User: Which surface of the target does this minibinder cover? The target is Rap guanine nucleotide exchange factor 1 (epac-1) from Caenorhabditis elegans.

Target sequence: CGYSVMAGKAEKILEYVLETRIDALGDDISELDVFVEDFILTHDAFMPDNTVCNFLKSYYFRTPYRATRDSITDSCTEEVRCKRRVVQFVYVWCSLLRVNFFLNPVTNSFVEELFCHVIDDRKRLGGMEDILTRIGSIR

Starting binder: DPFKLLRKARQYLSEGQHDRALDVLEKALSIDPDDPYVWYFMGYVYRKMGDLEKAAEHFERAVELAPDDELYLKFLARVYEELGRKEEAEKLYERARELE

Backbone model:
């Protein structure tokens, strides 16, 4: 299962994790998902930490467009969903690595940067309260 | 340096070199035999190898050393389920839920 998905591009694997596995955890993001665990514990071989963080930052700032009559509302909902996925992934990442997550200056500084982005986005986007609480609990 | 040993073990694991990962983790245990995270990670490696009995043994040690850590409880419970030990798994899931 995890091996066949990992045979593709690293960025596509991480996108799959964010859009499928992280979403499937829902409110219960403390639950274990074997695919997410395998990615987090073994990604160094195919996707270095700084590459993961750069992709997560890019994904965090996505503003997906939907060509529907309610496109503005749908776009804001999807924008917040992208941000939620990233923060939820980082929460699981920290939870699995524990102190080793914070001893790594790349991942530690990424959390600080992400926190600042969440603070700024809360000023203009509704639905950010759970995301702010989650990133604050990581710090 | 325990941090460097854990990173090396993760590198070996990602390369499929399970025995080398375990060798490095044994060195980490020689430095601190009571580190529950190292026991947990060895359990994870054994689970990846398909040795569910050894995975359970190592997760059990992690839970013994840190009985109120929901991560270790959930990993042990899942391996008990895979071994068909459903009653034991459910007791552990209940303990983990009480910590949430």
């Amino acid at each position: 299962c995890g091996y066949s998905v990992m045979a593709g591009k690293a960025e596509k694997i991480l996108e799959y994790v964010l859009e499928t596995r992280i979403d499937a955890l829902g409110d219960d993001i403390s639950e274990l998902d074997v695919f997410v665990e395998d990615f987090i514990l073994t990604h160094d071989a195919f996707m270095p930490d700084n590459t993961v963080c750069n992709f997560l930052k890019s994904y965090y700032f996505r503003t997906p467009y939907r060509a529907t009559r309610d496109s503005i509302t749908d776009s804001c909902t999807e924008e917040v969903r992208c941000k939620r996925r990233v923060v939820q992934f980082v929460y699981v990442w920290c939870s699995l690595l524990r102190v080793n997550f914070f001893l790594n200056p790349v991942t530690n500084s990424f959390v600080e940067e992400l926190f600042c982005h969440v603070i700024d986005d809360r000023k203009r986007l509704g639905g950010m309260e759970d995301i702010l609480t989650r990133i604050g609990s990581i710090r | 340096d325990p941090f460097k040993l854990l990173r090396k073990a993760r590198q070996y694991l990602s390369e499929g070199q399970h025995d080398r990962a375990l060798d490095v983790l044994e060195k980490a245990l020689s430095i601190d035999p009571d580190d529950p995270y190292v026991w947990y990670f060895m359990g994870y490696v054994y689970r990846k190898m398909g040795d569910l009995e050894k995975a359970a043994e190592h997760f059990e040690r992690a839970v013994e050393l840190a009985p109120d850590d929901e991560l270790y409880l959930k990993f042990l419970a899942r391996v008990y389920e895979e071994l068909g030990r459903k009653e034991e798994a459910e007791k552990l899931y209940e303990r983990a839920r009480e910590l949430e």

Reply: It covers a mostly helical patch where target Leu41, Leu96 and Leu97 lie among charged residues, including Glu37, Asp38 and Arg98. All structures and binding outcomes here are computed, not measured. Each mutant is compared with the parent sequence, the best design so far.

User: What does changing binder Tyr37 to Gln do?

Reply: It is expected to enhance affinity, and the mutant becomes the parent sequence. In helix 3, tyrosine hydrogen-bonds to the backbone of target Leu96 and rests against Leu97 and Arg98. Glutamine gives up the Leu97 packing but adds hydrogen bonds to the target's Leu97 backbone and Asn100, so its amide may suit these polar groups.

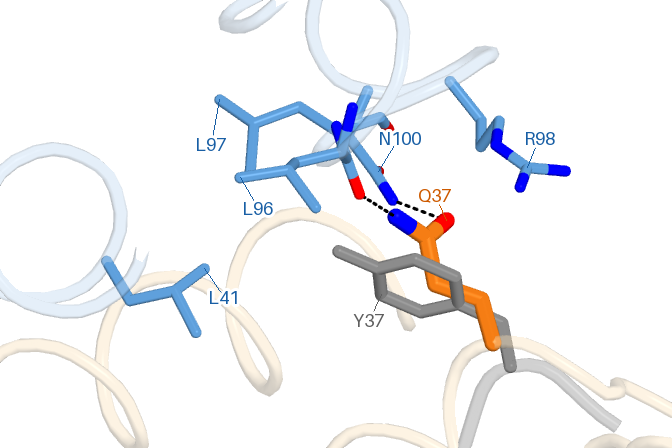
Binder Tyr37 to Gln, with the old side chain gray, the new one orange, and target residues including Leu96, Leu97 and Asn100 blue. The close-ups each come from a single predicted structure, whose polar contacts are dashed; some don't hold up in repeat predictions, and the text doesn't count them.

User: What about Gln37 to Tyr, Tyr44 to Trp and Phe75 to Met together?

Reply: This mutant probably underperforms in silico, so the parent sequence stays. Tyr37 loses the bond to target Asn100, while Trp44 in helix 3 hydrogen-bonds to target Glu37 instead of Asp38. In helix 5, Phe75 touches target Leu32 and Leu96, but methionine reaches only Leu32. That lost hydrophobic cover may matter, though no change is isolated.

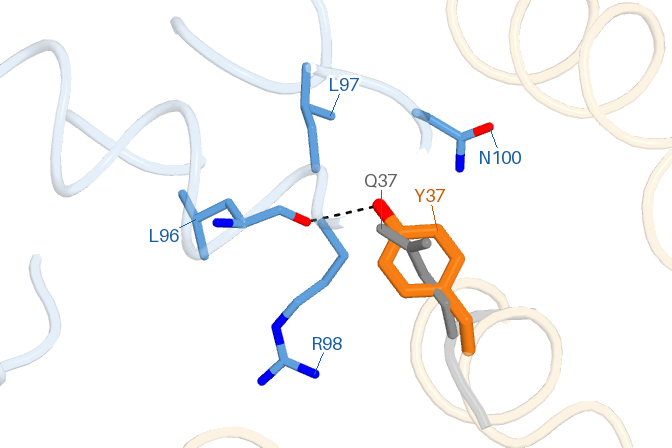
Binder Gln37 to Tyr beside target Leu96, Leu97, Arg98 and Asn100.

User: And Gln11 to Lys with Gln37 to Tyr and Tyr44 to Trp?

Reply: The calculation favors this combination, and all three changes carry forward. Trp44 gives up tyrosine's hydrogen bond to target Asp38 but extends its packing from Glu37 and Leu41 to Leu96 and Leu97, plausibly burying more of the leucine patch. Tyr37 keeps both of glutamine's backbone bonds, and position 11 in helix 1 only grazes target Asp44 either way. The contrast with the previous mutant could reflect Phe75, Lys11 or both.

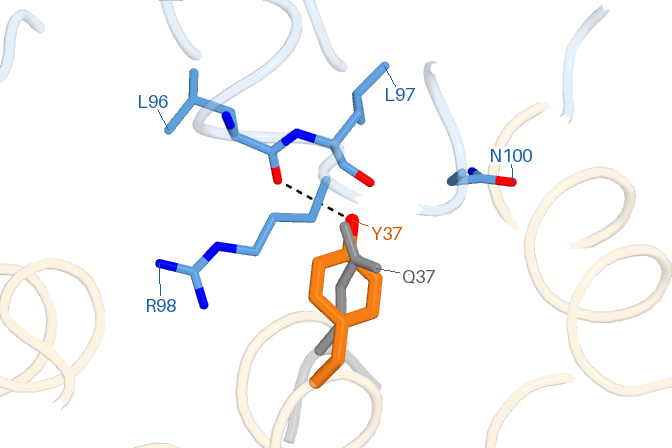
Binder Gln37 to Tyr, with target Leu96, Leu97, Arg98 and Asn100.

User: How do Lys11 to Gln and Phe41 to Leu fare?

Reply: They are expected to reduce affinity sharply and are dropped. In the parent sequence, Phe41 of helix 3 lies against target Leu41, while Lys11 is peripheral. The smaller leucine may fill that space poorly, but the mutant cannot be placed reliably on the target, so its contacts are unknown.

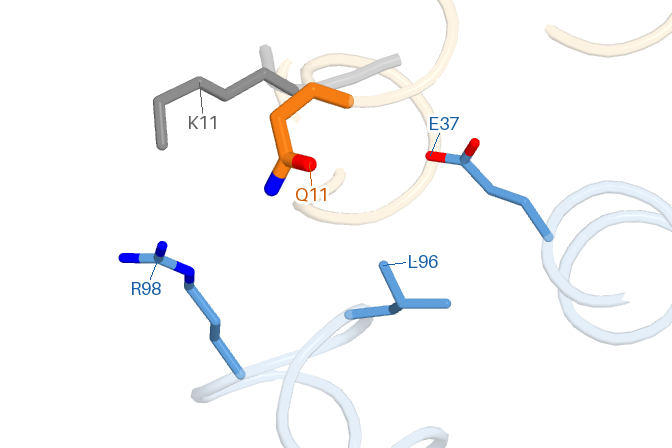
Binder Lys11 to Gln, with the old binder laid onto the new pose and target Glu37, Leu96 and Arg98 drawn.

User: What happens with Tyr37 to Phe and Tyr40 to Phe?

Reply: Predicted affinity is essentially unchanged, and both tyrosines stay. Without their hydroxyls, these helix 3 residues lose their hydrogen bonds to the target backbone. Phe37 still rests on target Leu97 and Arg98, while Phe40 just brushes Leu96. Perhaps those bonds only repay the cost of taking the hydroxyls out of water.

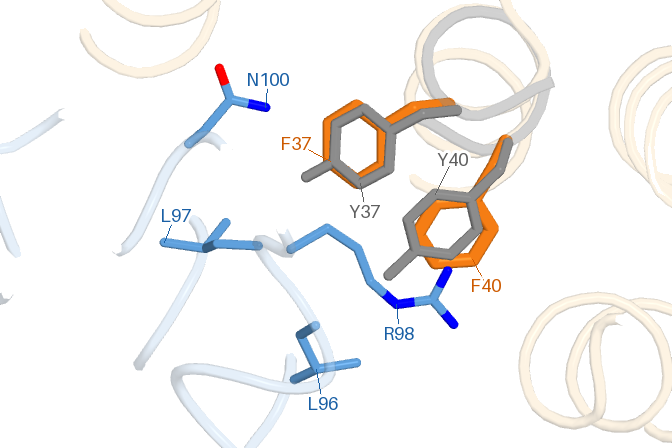
Binder Tyr37 to Phe and Tyr40 to Phe near target Leu96, Leu97 and Arg98.

User: And Lys11 to Gln with Leu13 to Met?

Reply: The pair is disfavored by the calculation and is not kept. Leu13 in helix 1 sits against target Leu41, whereas methionine only skims Thr42, and Gln11 has no lasting contact. Branched leucine may fit this hydrophobic edge better than a flexible chain, although the two changes are not separated.

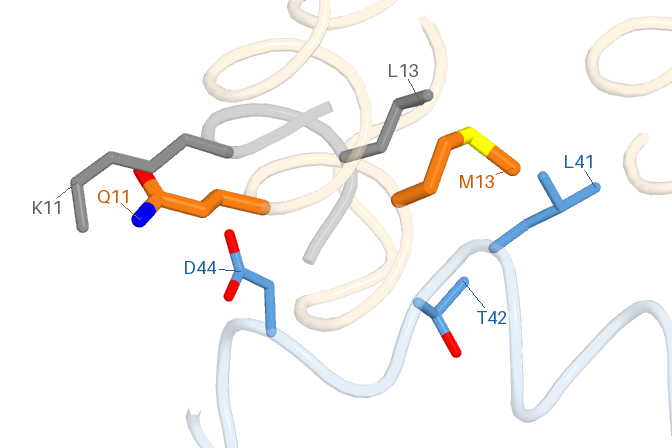
Binder Leu13 to Met and Lys11 to Gln, with target Leu41, Thr42 and Asp44.

User: What about Lys11 to Gln with Phe41 to Trp?

Reply: This mutant underperforms badly in silico, leaving the parent sequence in place. Gln11 again has no stable partner. Trp41 keeps the contact with target Leu41 and adds Leu97, but binder Tyr37 loses its bond to the target's Leu96 backbone and binder Ser14 stops packing against target Ala45. The bulkier ring may disturb the surrounding fit.

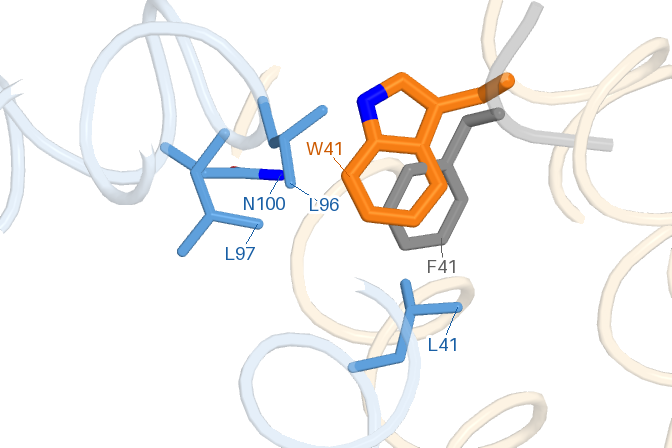
Binder Phe41 to Trp among target Leu41, Leu96, Leu97 and Asn100.

User: What do Lys11 to Gln and Glu70 to Ser do?

Reply: The calculation has no real preference, so the parent sequence stands. Position 70 in helix 5 makes no persistent target contact with either side chain, and position 11 loses only a glancing touch on target Asp44. This suggests Gln11 is not the main problem in the earlier mutants carrying it.

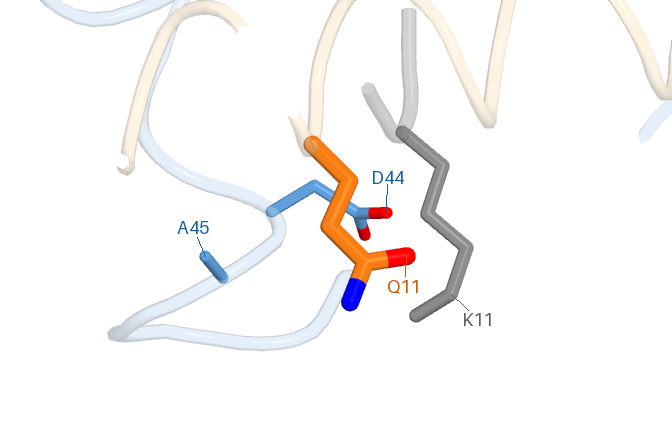
Binder Lys11 to Gln near target Asp44 and Ala45.

User: And Arg7 to Lys with Lys11 to Gln?

Reply: This mutant slightly outperforms the parent sequence in silico and replaces it. Neither residue at position 7, in helix 1, holds a target contact, and position 11 still grazes target Asp44. Binder Phe3 trades target Val99 for Asn100, but the contacts do not clearly explain the gain.

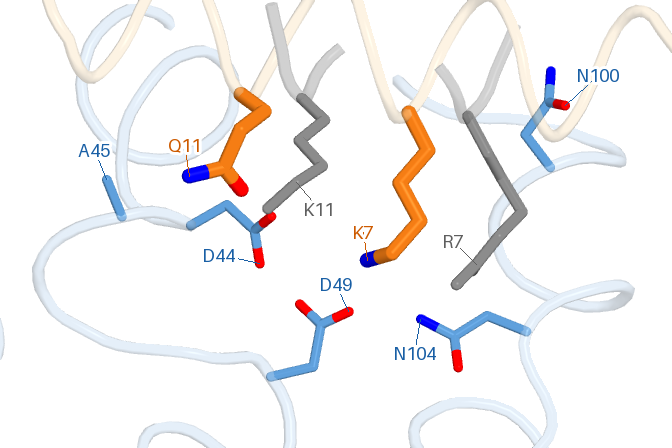
Binder Arg7 to Lys and Lys11 to Gln, with target Asp44, Asp49 and Asn104.

User: How about Lys7 to Arg with Arg47 to Lys?

Reply: The calculation strongly disfavors them, and neither is kept. Arg7 only brushes target Asp49 and Asn104. Arg47 in helix 3 leans on target Val34, a contact lysine does not maintain. Binder Arg78 also leaves that valine, and Trp44 loses target Leu97. Arginine's broad, flat end may supply packing at position 47 that charge alone cannot replace.

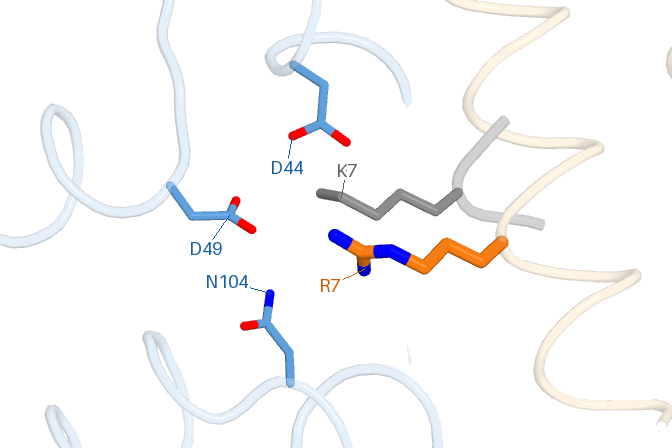
Binder Lys7 to Arg near target Asp44, Asp49 and Asn104.

User: What follows from Lys7 to Arg and Leu71 to Ile?

Reply: Together they are expected to reduce affinity greatly, so the parent sequence remains. Leu71 in helix 5 spans target Leu96 and Arg98, but isoleucine retains only Arg98, and binder Tyr37 loses its bond to the target's Leu96 backbone. Arg7 scarcely reaches target Asn104. Isoleucine branches closer to the backbone, a shape that may fit poorly here.

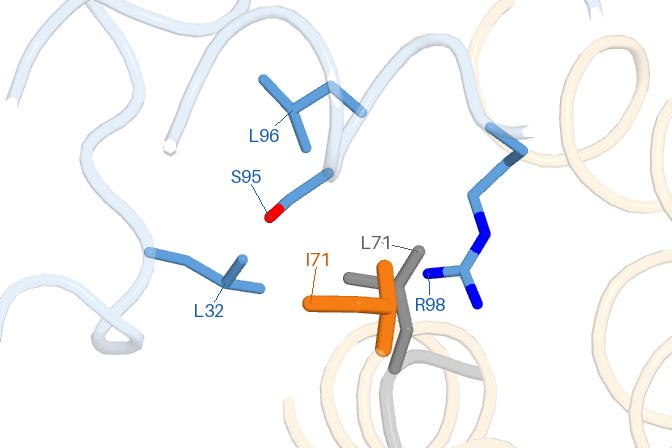
Binder Leu71 to Ile, with target Leu32, Ser95, Leu96 and Arg98.

User: And Lys7 to Arg with Phe41 to Tyr?

Reply: The mutant underperforms by a wide margin in silico and is set aside. Tyr41 still meets target Leu41, and Arg7 skims target Asn100. Binder Arg10 exchanges its bond to the target's Ile40 backbone for a salt bridge with Asp49. A hydroxyl may be costly in this nonpolar spot, though the contacts hardly explain so large a loss.

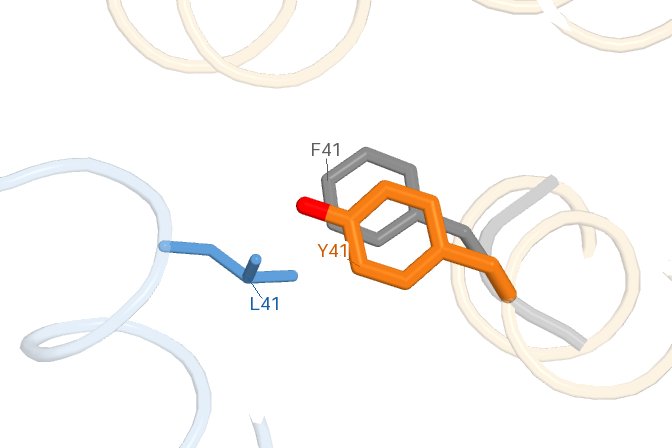
Binder Phe41 to Tyr beside target Leu41.

User: What does Lys7 to Tyr do alone?

Reply: It is mildly disfavored by the calculation, so lysine stays. Lysine has no stable target partner, and the ring gains only a faint touch on target Asn100. Binder Ser14 loses its bond to the target's Ala45 backbone, and binder Glu100 approaches the like-charged target Asp28. Either shift could account for the small cost.

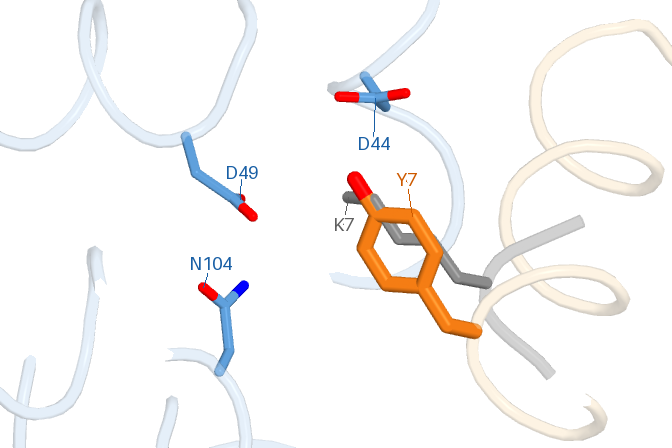
Binder Lys7 to Tyr near target Asp44, Asp49 and Asn104.

User: What about Lys7 to Arg with Tyr37 to Trp?

Reply: The pair is expected to reduce affinity substantially and is not adopted. Arg7 just grazes target Asp44. Trp37 keeps the packing on target Leu97 and Arg98 and the Leu96 backbone bond, but loses the Leu97 bond. Since the Phe37 mutant tolerates losing both, bulk seems a likelier cause, especially as binder Leu13 and Ser14 also lose target Leu41 and Ala45, respectively.

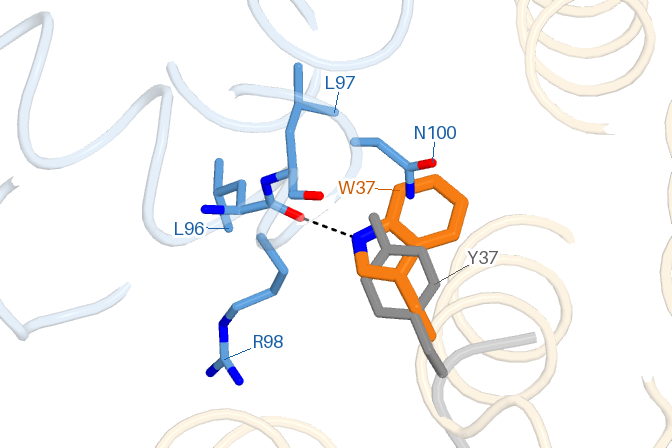
Binder Tyr37 to Trp, with target Leu96, Leu97, Arg98 and Asn100.

User: Which design comes out best overall?

Reply: The mutant made by Arg7 to Lys and Lys11 to Gln, which far outperforms the start in silico and has a confidently predicted interface. Its net changes are Arg7 to Lys and Tyr44 to Trp.

Final binder: DPFKLLKKARQYLSEGQHDRALDVLEKALSIDPDDPYVWYFMGWVYRKMGDLEKAAEHFERAVELAPDDELYLKFLARVYEELGRKEEAEKLYERARELE

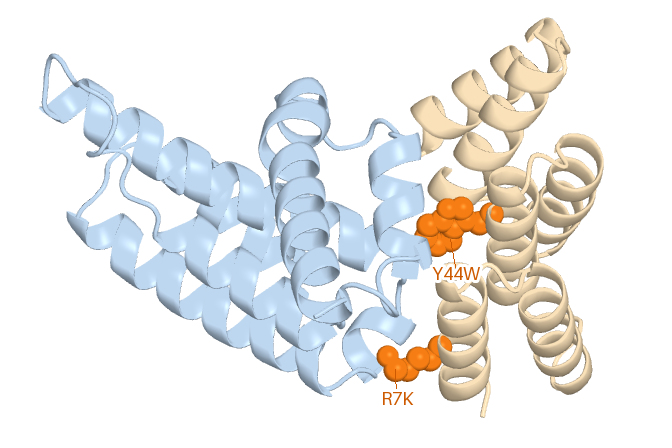
The final complex, with the target pale blue, the binder pale orange, and binder Lys7 and Trp44 as orange spheres.

User: What does this target want from a binder?

Reply: The predictions favor closely fitted hydrophobic cover of the target's leucines: binder Trp44 across Leu41, Leu96 and Leu97, binder Phe41 and Leu13 on Leu41, and binder Leu71 and Phe75 on Leu96. Around them, binder Arg47 meets target Val34, while binder Asp69 and Arg78 form salt bridges with target Arg98 and Glu37. Position 37 accepts glutamine, tyrosine or phenylalanine in the backgrounds tried, and positions 11 and 70 appear tolerant.

The calculation disfavors mutants with leucine, tyrosine or tryptophan at binder position 41, or with Trp37, Lys47, Ile71, Met13 and probably Met75. Each comes with other changes, so individual blame is an inference, but the pattern suggests that side-chain shape matters here even when the chemistry is similar.